Tuning a minibinder against an archaeal K Homology domain protein

The surface covered by this binder ran from a partly hydrophobic helix, across an acidic loop, to the exposed edge of a strand, with basic side chains along its border. It belonged to a K Homology domain-containing protein from Archaea, possibly one domain of it, and the 68-residue binder met it with its first and third helices.

Target sequence: MRVRRLRIPKERIGSVIGPDGEVKNRLEKETETEIDLDSETGEVIVKSSEEKPLQALAACDIIKAVGRGFSPEHAFNLLDDDMYLEVIDITRYTGGSEKAKSRLKGRVIGRGGRTRQAIEENAEVFVSIYGKSIAIIGGPERLQIAREAIAMLLDGAPHSAVYKFLEQKRRELKKRPDLWKK

Starting binder: MSEYEEELRRYIRKALWRFASKLLQKDPNSTEPKKVAKKARKVMKSGSEKEMLKFLDALVDMVDAIDE

This is the structural model for those sequences.
């Protein structure tokens, strides 16, 4: 029996369980794991067989993503080959101020979600803004583009500069093969 | 079994990505991601399944130990 332990915000445990336990049941089925959750502490214990040692890691990836605010549907993309999770710590840019954190999160979201949507569409990633972090799910080259766009926003760059960057990088992705795949 | 070995390599690459991301956020000048990447390439190229899994487990522990 392989066992992995992780902790997520306790208010996200409900999202890992889902309505009538549907998300937890699906997660256990698709990763062939047994998952124990403690809604009071946010502790999660993931168990898999010794014959399938990677399955606990797969489940942990998805649970971490849900803990960073992703819907289970988006988090399940982490089962796909070459899909990665990256977490950006906003407090690195603010020193921990709640007002500064809220303001920077607002810059990344944008009016009506417009900025987050532009990042997702142009870089072909999923973005979640939750707590002290901004999390990204996508392929490695696409993640680098999204990370740079988000860093520009957190550093105070004008949104027009960010959109121009995203459009240029989108065009470059279409022209160039993935170097690490060659 | 070559399918399992490729799965191990995929998880090593994922863990390496997270290690680099977390560490470079805290220390942009760190050379540790490059050093760990060299070790990862060696174990993925010539290591047994047991060696790859042991490396992966250690790498995941390193990633979890880095403060957010």
């Amino acid at each position: 029996m392989r066992v992995r332990r992780l902790r997520i915000p306790k208010e996200r445990i409900g999202s890992v369980i889902g309505p009538d336990g549907e998300v937890k049941n699906r997660l256990e089925k698709e990763t062939e794991t047994e998952i124990d959750l403690d809604s009071e502490t946010g502790e999660v214990i993931v168990k898999s067989s010794e014959e399938k040692p990677l399955q606990a890691l797969a489940a942990c990836d998805i649970i971490k993503a849900v803990g960073r605010g992703f819907s289970p549907e988006h988090a399940f993309n982490l089962l796909d080959d070459d899909m990665y999770l990256e977490v950006i710590d906003i407090t690195r840019y603010t020193g921990g101020s709640e007002k500064a954190k809220s303001r920077l999160k607002g810059r990344v979201i944008g009016r009506g979600g417009r900025t987050r949507q532009a990042i997702e569409e142009n870089a072909e990633v999923f973005v979640s803004i939750y707590g002290k972090s901004i999390a990204i799910i996508g392929g490695p080259e696409r993640l680098q583009i999204a990370r740079e766009a988000i860093a520009m926003l957190l550093d105070g760059a004008p949104h027009s500069a960010v959109y121009k960057f995203l459009e240029q990088k989108r065009r470059e992705l279409k022209k160039r093969p993935d170097l690490w795949k060659k | 079994m070559s399918e399992y070995e490729e799965e191990l390599r995929r998880y090593i690459r994922k863990a390496l990505w997270r290690f680099a991301s977390k560490l470079l956020q805290k220390d942009p000048n760190s050379t540790e991601p490059k050093k760990v990447a060299k070790k990862a390439r060696k174990v993925m190229k010539s290591g047994s399944e047991k060696e790859m899994l042991k490396f992966l487990d250690a790498l995941v522990d390193m990633v979890d130990a880095i403060d957010e």

Nothing here was measured: the structures were computed, and each effect on binding was a call based on how a prediction model rated the interface. Each mutant was built on, and compared with, the best binder so far, which I call the working design.

Predicted affinity following W17P turned out far lower. The binder's Trp17 had rested against target Tyr84, Pro140, Leu143 and Gln144, and the mutant could not be placed reliably. Proline removed that broad ring and probably disturbed the first helix too.

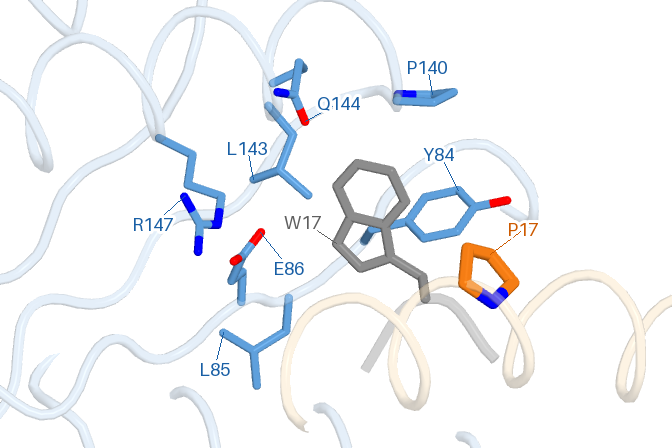
W17P near target Tyr84 and Leu143, with the old side chain gray, the new one orange and target residues blue. The close-ups each come from a single predicted structure, whose polar contacts are dashed; the text counts only contacts that most of the models share.

The K14D and Q25V mutant was judged a far worse binder in the prediction. Binder Lys14 had hydrogen-bonded to the target backbone at Leu78 and Met83, and Gln25 to the backbone at Val87 and Asp89. No dependable complex emerged. Aspartate likely suited the acidic loop poorly and valine's side chain could not hydrogen-bond, but their effects were inseparable.

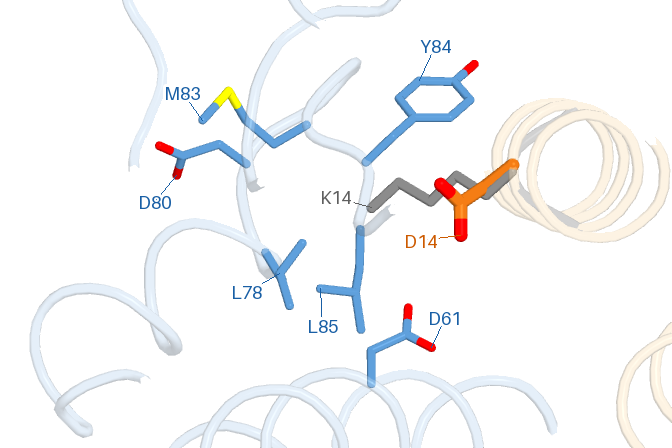
K14D laid onto the earlier pose, near target Leu78, Met83 and Tyr84.

The computed outcome of P28D with L56F was a large loss of engagement. The binder's Pro28 had sat in a loop without a lasting target contact, while Leu56, on the third helix, had leaned on target Leu57. The mutant's placement was uncertain, so crowding by phenylalanine and an altered loop both remained guesses.

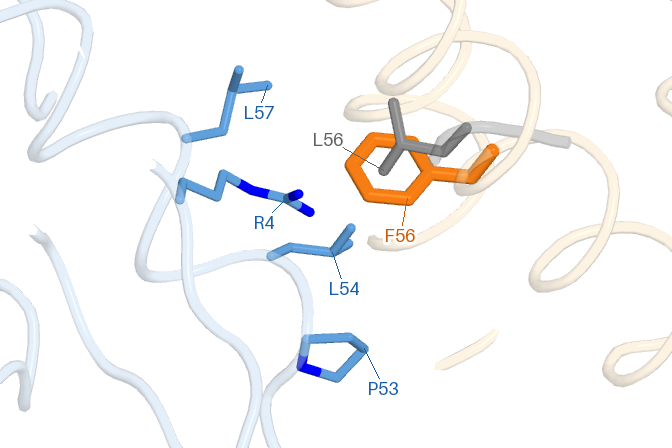
L56F with target Pro53, Leu54 and Leu57.

For D67E, predicted affinity went up. Neither aspartate nor glutamate at this position near the binder's tail kept hold of the target, so the contacts offered no explanation. The substitution entered the working design.

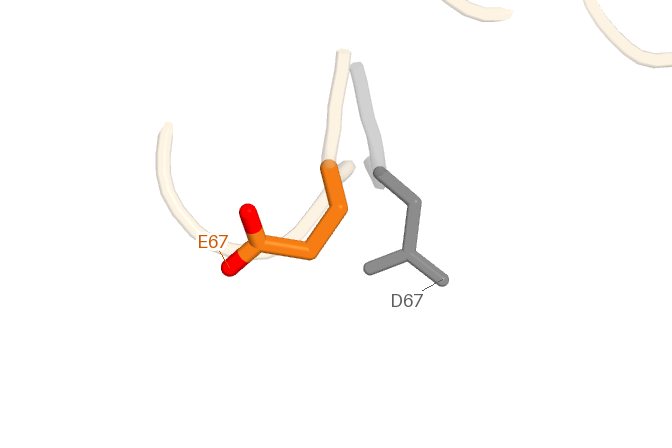
D67E, with no target residue close enough to draw.

Following E6R and R18Q, the target was expected to be bound better. Binder position 6 stayed off the interface. Arg18 had formed a salt bridge with target Asp61 but sat close to the like charge of target Lys64. Glutamine only grazed Asp61 and Leu85, and the binder's Lys14 took up a bridge to Asp61. Relief of repulsion plausibly helped, though R18Q was never tested alone. Both were kept.

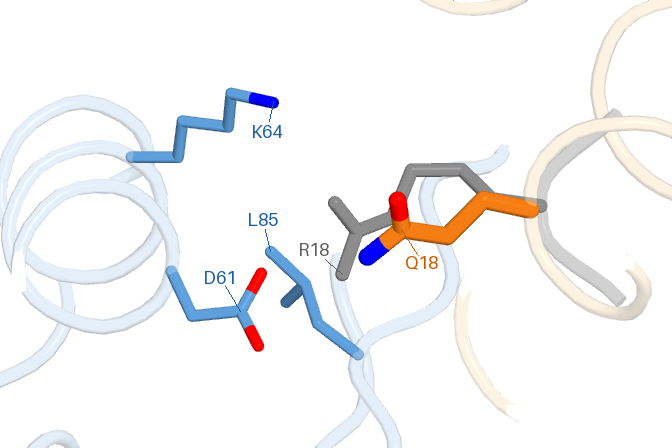
R18Q with target Asp61, Lys64 and Leu85.

Modelled affinity after D64S came out essentially unchanged. Binder Asp64 had paired with target Lys64; serine lost that salt bridge, and another between binder Glu68 and target Arg68 went too. These peripheral pairs apparently contributed little. The working design retained Asp64.

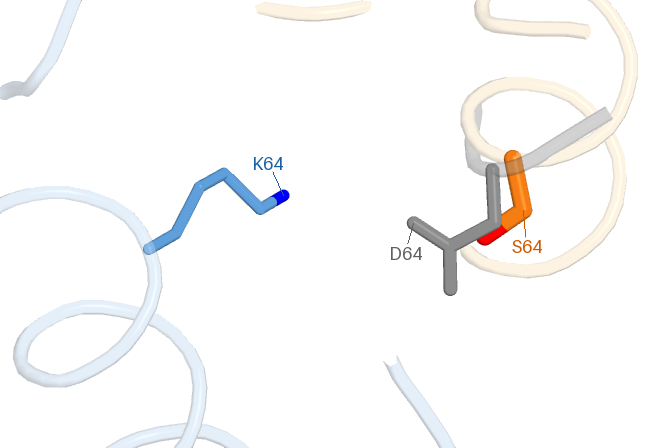
D64S beside target Lys64.

Set against the working design, Q25E with L53V was predicted to bind far worse. The binder's Gln25 had bonded to the strand edge and its Leu53 had touched target Pro53, but the mutant found no trustworthy position. Glutamate lacked the amide hydrogen-bond donor and brought negative charge toward target Asp89, although the shorter valine could have shared the blame.

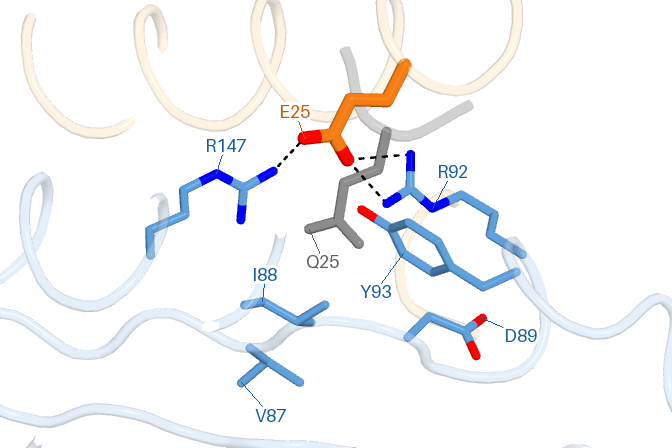
Q25E near target Val87, Asp89 and Arg92.

K26R made no real difference to predicted engagement. Binder Lys26 had hydrogen-bonded through its backbone to target Arg92. Arginine instead lay against Arg92, bringing like charges together, so the added contact may have been offset by repulsion. It was not kept.

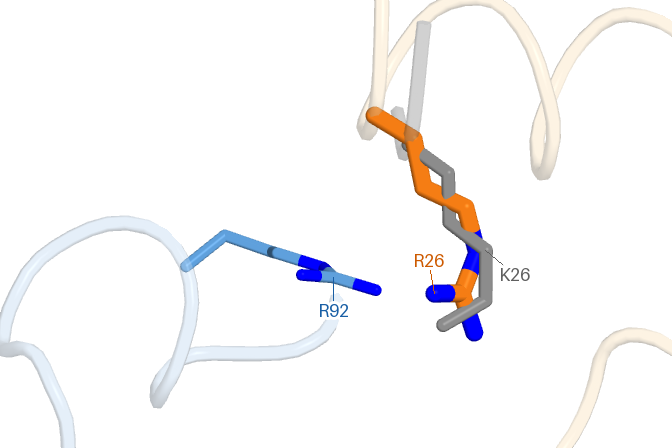
K26R beside target Arg92.

With Y4H and Q25F, computed affinity went down. The binder's Tyr4 had covered target Pro53 and Leu54, which histidine merely brushed. Phe25 reached target Tyr93 but gave up the strand hydrogen bonds, and binder Lys14 lost its links to target Asp61 and Leu78. New contacts, including binder Ser21 to target Arg147, seemingly did not compensate.

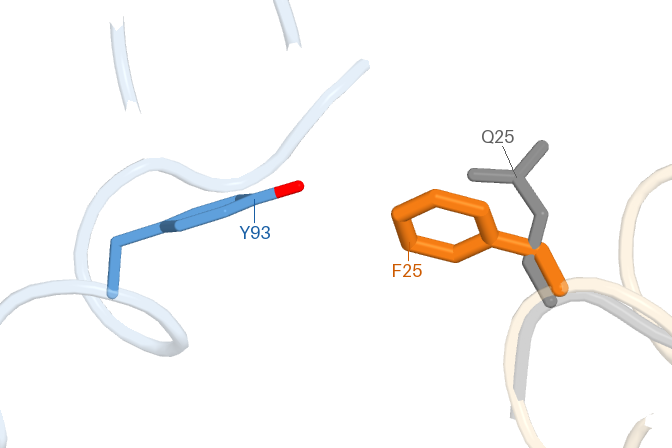
Q25F near target Tyr93, with the old binder laid onto the new pose.

After S21N and L56V, the target was expected to be held far more weakly. Binder Ser21 had hydrogen-bonded to target Glu86. Asparagine still touched Glu86 but bonded to target Arg147 instead, and the binder's Trp17 lost its own bond to Glu86. Val56 still reached target Leu57. Lost bonding to Glu86 was a plausible cause, as was valine's poorer fit in a helix.

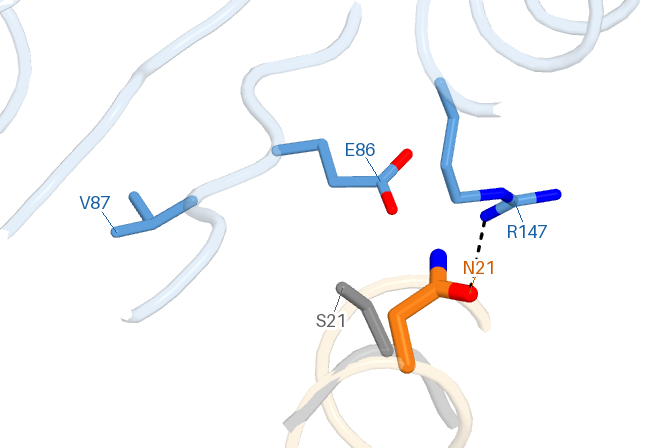
S21N with target Glu86, Val87 and Arg147.

Affinity following Y11W and L56N was predicted to be much lower. Binder Trp11 kept tyrosine's contacts with target Leu54, Leu57 and Ala58 and added Asp61, while Asn56 only skimmed the two leucines. A polar amide probably suited that greasy patch badly. Every mutant replacing binder Leu56 had fared badly, though always with a second substitution present.

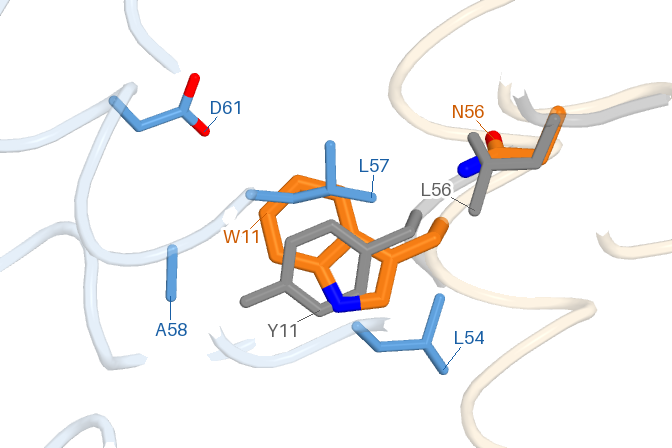
Y11W and L56N with target Leu54, Leu57, Ala58 and Asp61.

The W17L, K26Q and D61A mutant was judged about equivalent in predicted binding. Binder Leu17 still met target Tyr84, Glu86 and Leu143, but lost Pro140, Gln144 and the hydrogen bond to Glu86. Gln26 hardly reached target Arg92, and Ala61 gave up a salt bridge to target Arg4. A smaller hydrophobe at 17 thus seemed tolerable, but none of these was adopted.

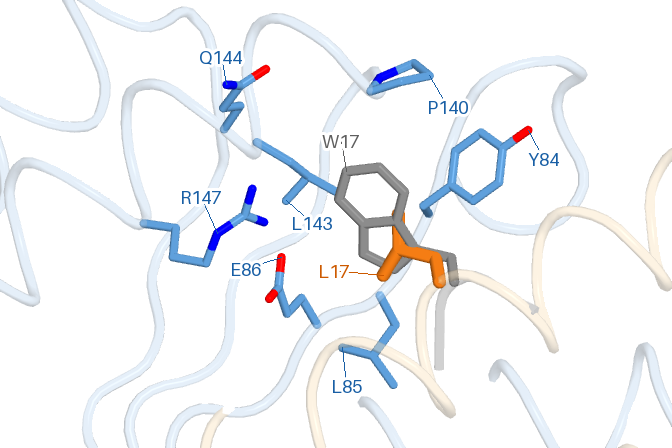
W17L with target Tyr84, Glu86 and Leu143.

The modelled result of Y4L with W17F was an improvement. Binder Leu4 covered target Pro53 and Leu54 as tyrosine had. Phe17 held the same trio as leucine had, Tyr84, Glu86 and Leu143, without tryptophan's hydrogen bond. Compact hydrophobes may have seated more easily, though the contacts showed no clear gain. Both joined the working design.

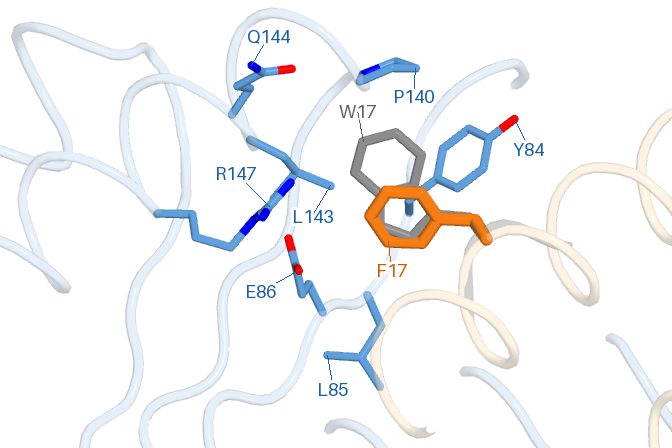
W17F with target Tyr84, Glu86 and Leu143.

For E5A, predicted affinity stayed flat. Binder position 5 was clear of the target before and after, and although binder Val60 picked up contact with target Arg4, the working design kept Glu5.

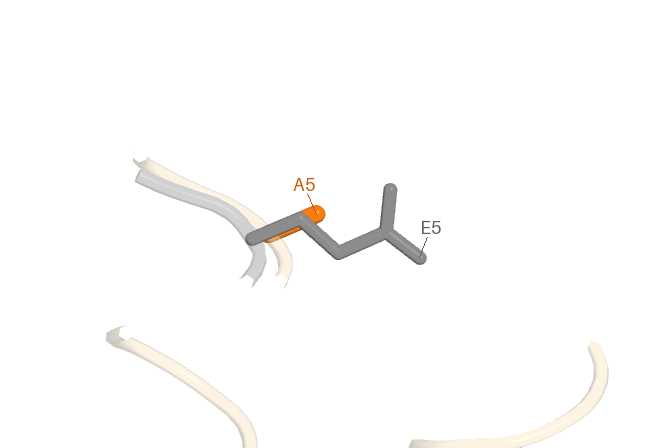
E5A, with no target residue close enough to draw.

Following E7D, R10I and Y11A, tighter binding of the target was predicted. Binder Glu7 had sat near the like charge of target Asp81, whereas Asp7 touched target Leu54. Ile10 traded arginine's salt bridge to Asp81 and backbone bond to Asp80 for contact spanning Leu54 and Asp81. Ala11 touched only Leu54. Binder Leu4 and Leu8 shifted off Leu54, toward target Glu51 and Pro53 respectively, and Lys14 exchanged its bridge to target Asp61 for a bond to the Asp80 backbone. Shorter side chains perhaps let the helix resettle around Leu54. All three were carried forward, with no way to divide the credit.

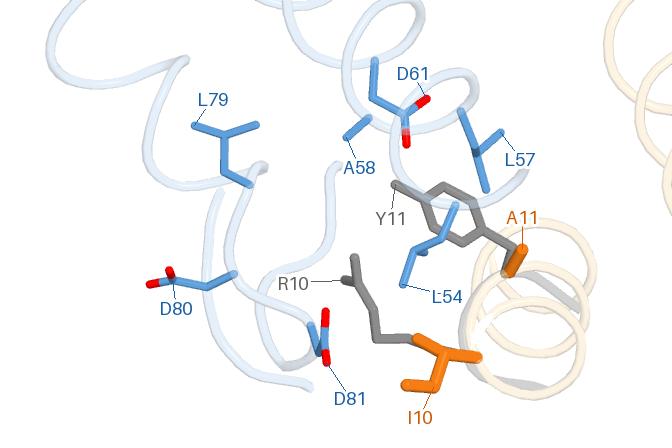
R10I and Y11A with target Leu54, Leu57, Asp80 and Asp81.

Computed affinity with R13Q, F17E and P28D turned out far lower. Binder Arg13 and Pro28 had only glancing contacts, with target Tyr84 and Arg92 respectively, and the mutant had no convincing bound arrangement. Glutamate in place of Phe17, between hydrophobic groups and beside target Glu86, was the natural suspect, but P28D had also featured in an earlier large loss.

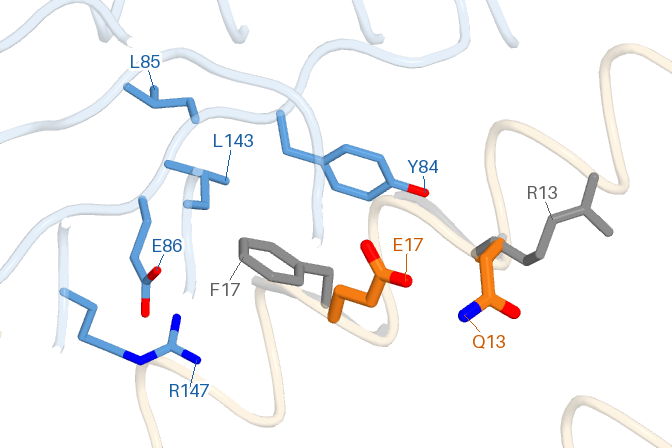
F17E and R13Q laid onto the earlier pose, near target Tyr84, Glu86 and Leu143.

The L53M and A58N mutant was rated about equal to the working design in predicted binding. Binder Met53 kept leucine's contacts with target Arg2 and Glu50 and added Pro53, while position 58 stayed off the interface. The extra reach brought no evident benefit, and neither was kept.

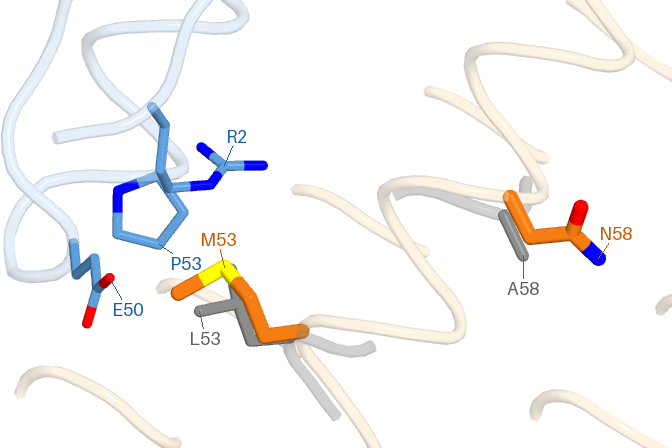
L53M and A58N with target Arg2, Glu50 and Pro53.

The best design overall carried Y4L, E6R, E7D, R10I, Y11A, W17F, R18Q and D67E. It had a confidently modelled interface and was predicted to bind far better than the start.

Final binder: MSELERDLRIAIRKALFQFASKLLQKDPNSTEPKKVAKKARKVMKSGSEKEMLKFLDALVDMVDAIEE

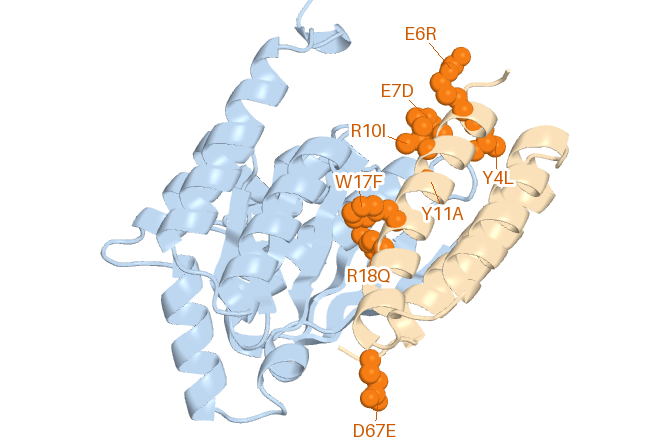
The final complex, target pale blue and binder pale orange, with side chains changed from the start as orange spheres.

Taken together, the predictions favored compact, mostly nonpolar side chains at binder positions 4, 8, 10 and 11 over target Pro53 and Leu54, and a hydrophobe such as Phe17 against target Tyr84 and Leu143. They favored keeping the binder's polar anchors: Lys14 for the backbone of the acidic loop, Ser21 for target Glu86 and Gln25 for the strand edge, with neutral Gln18 bonding to target Asp61. On the third helix, Leu56 looked worth retaining and Asp57 paired with target Arg2 and Arg4, while the salt bridges from binder Asp61 and Asp64 seemed dispensable. The clearest thing to avoid was proline at 17. Acids at binder positions 14, 17, 25 and 28 and hydrophobes at 25 also accompanied predicted losses, though only in combination with other substitutions.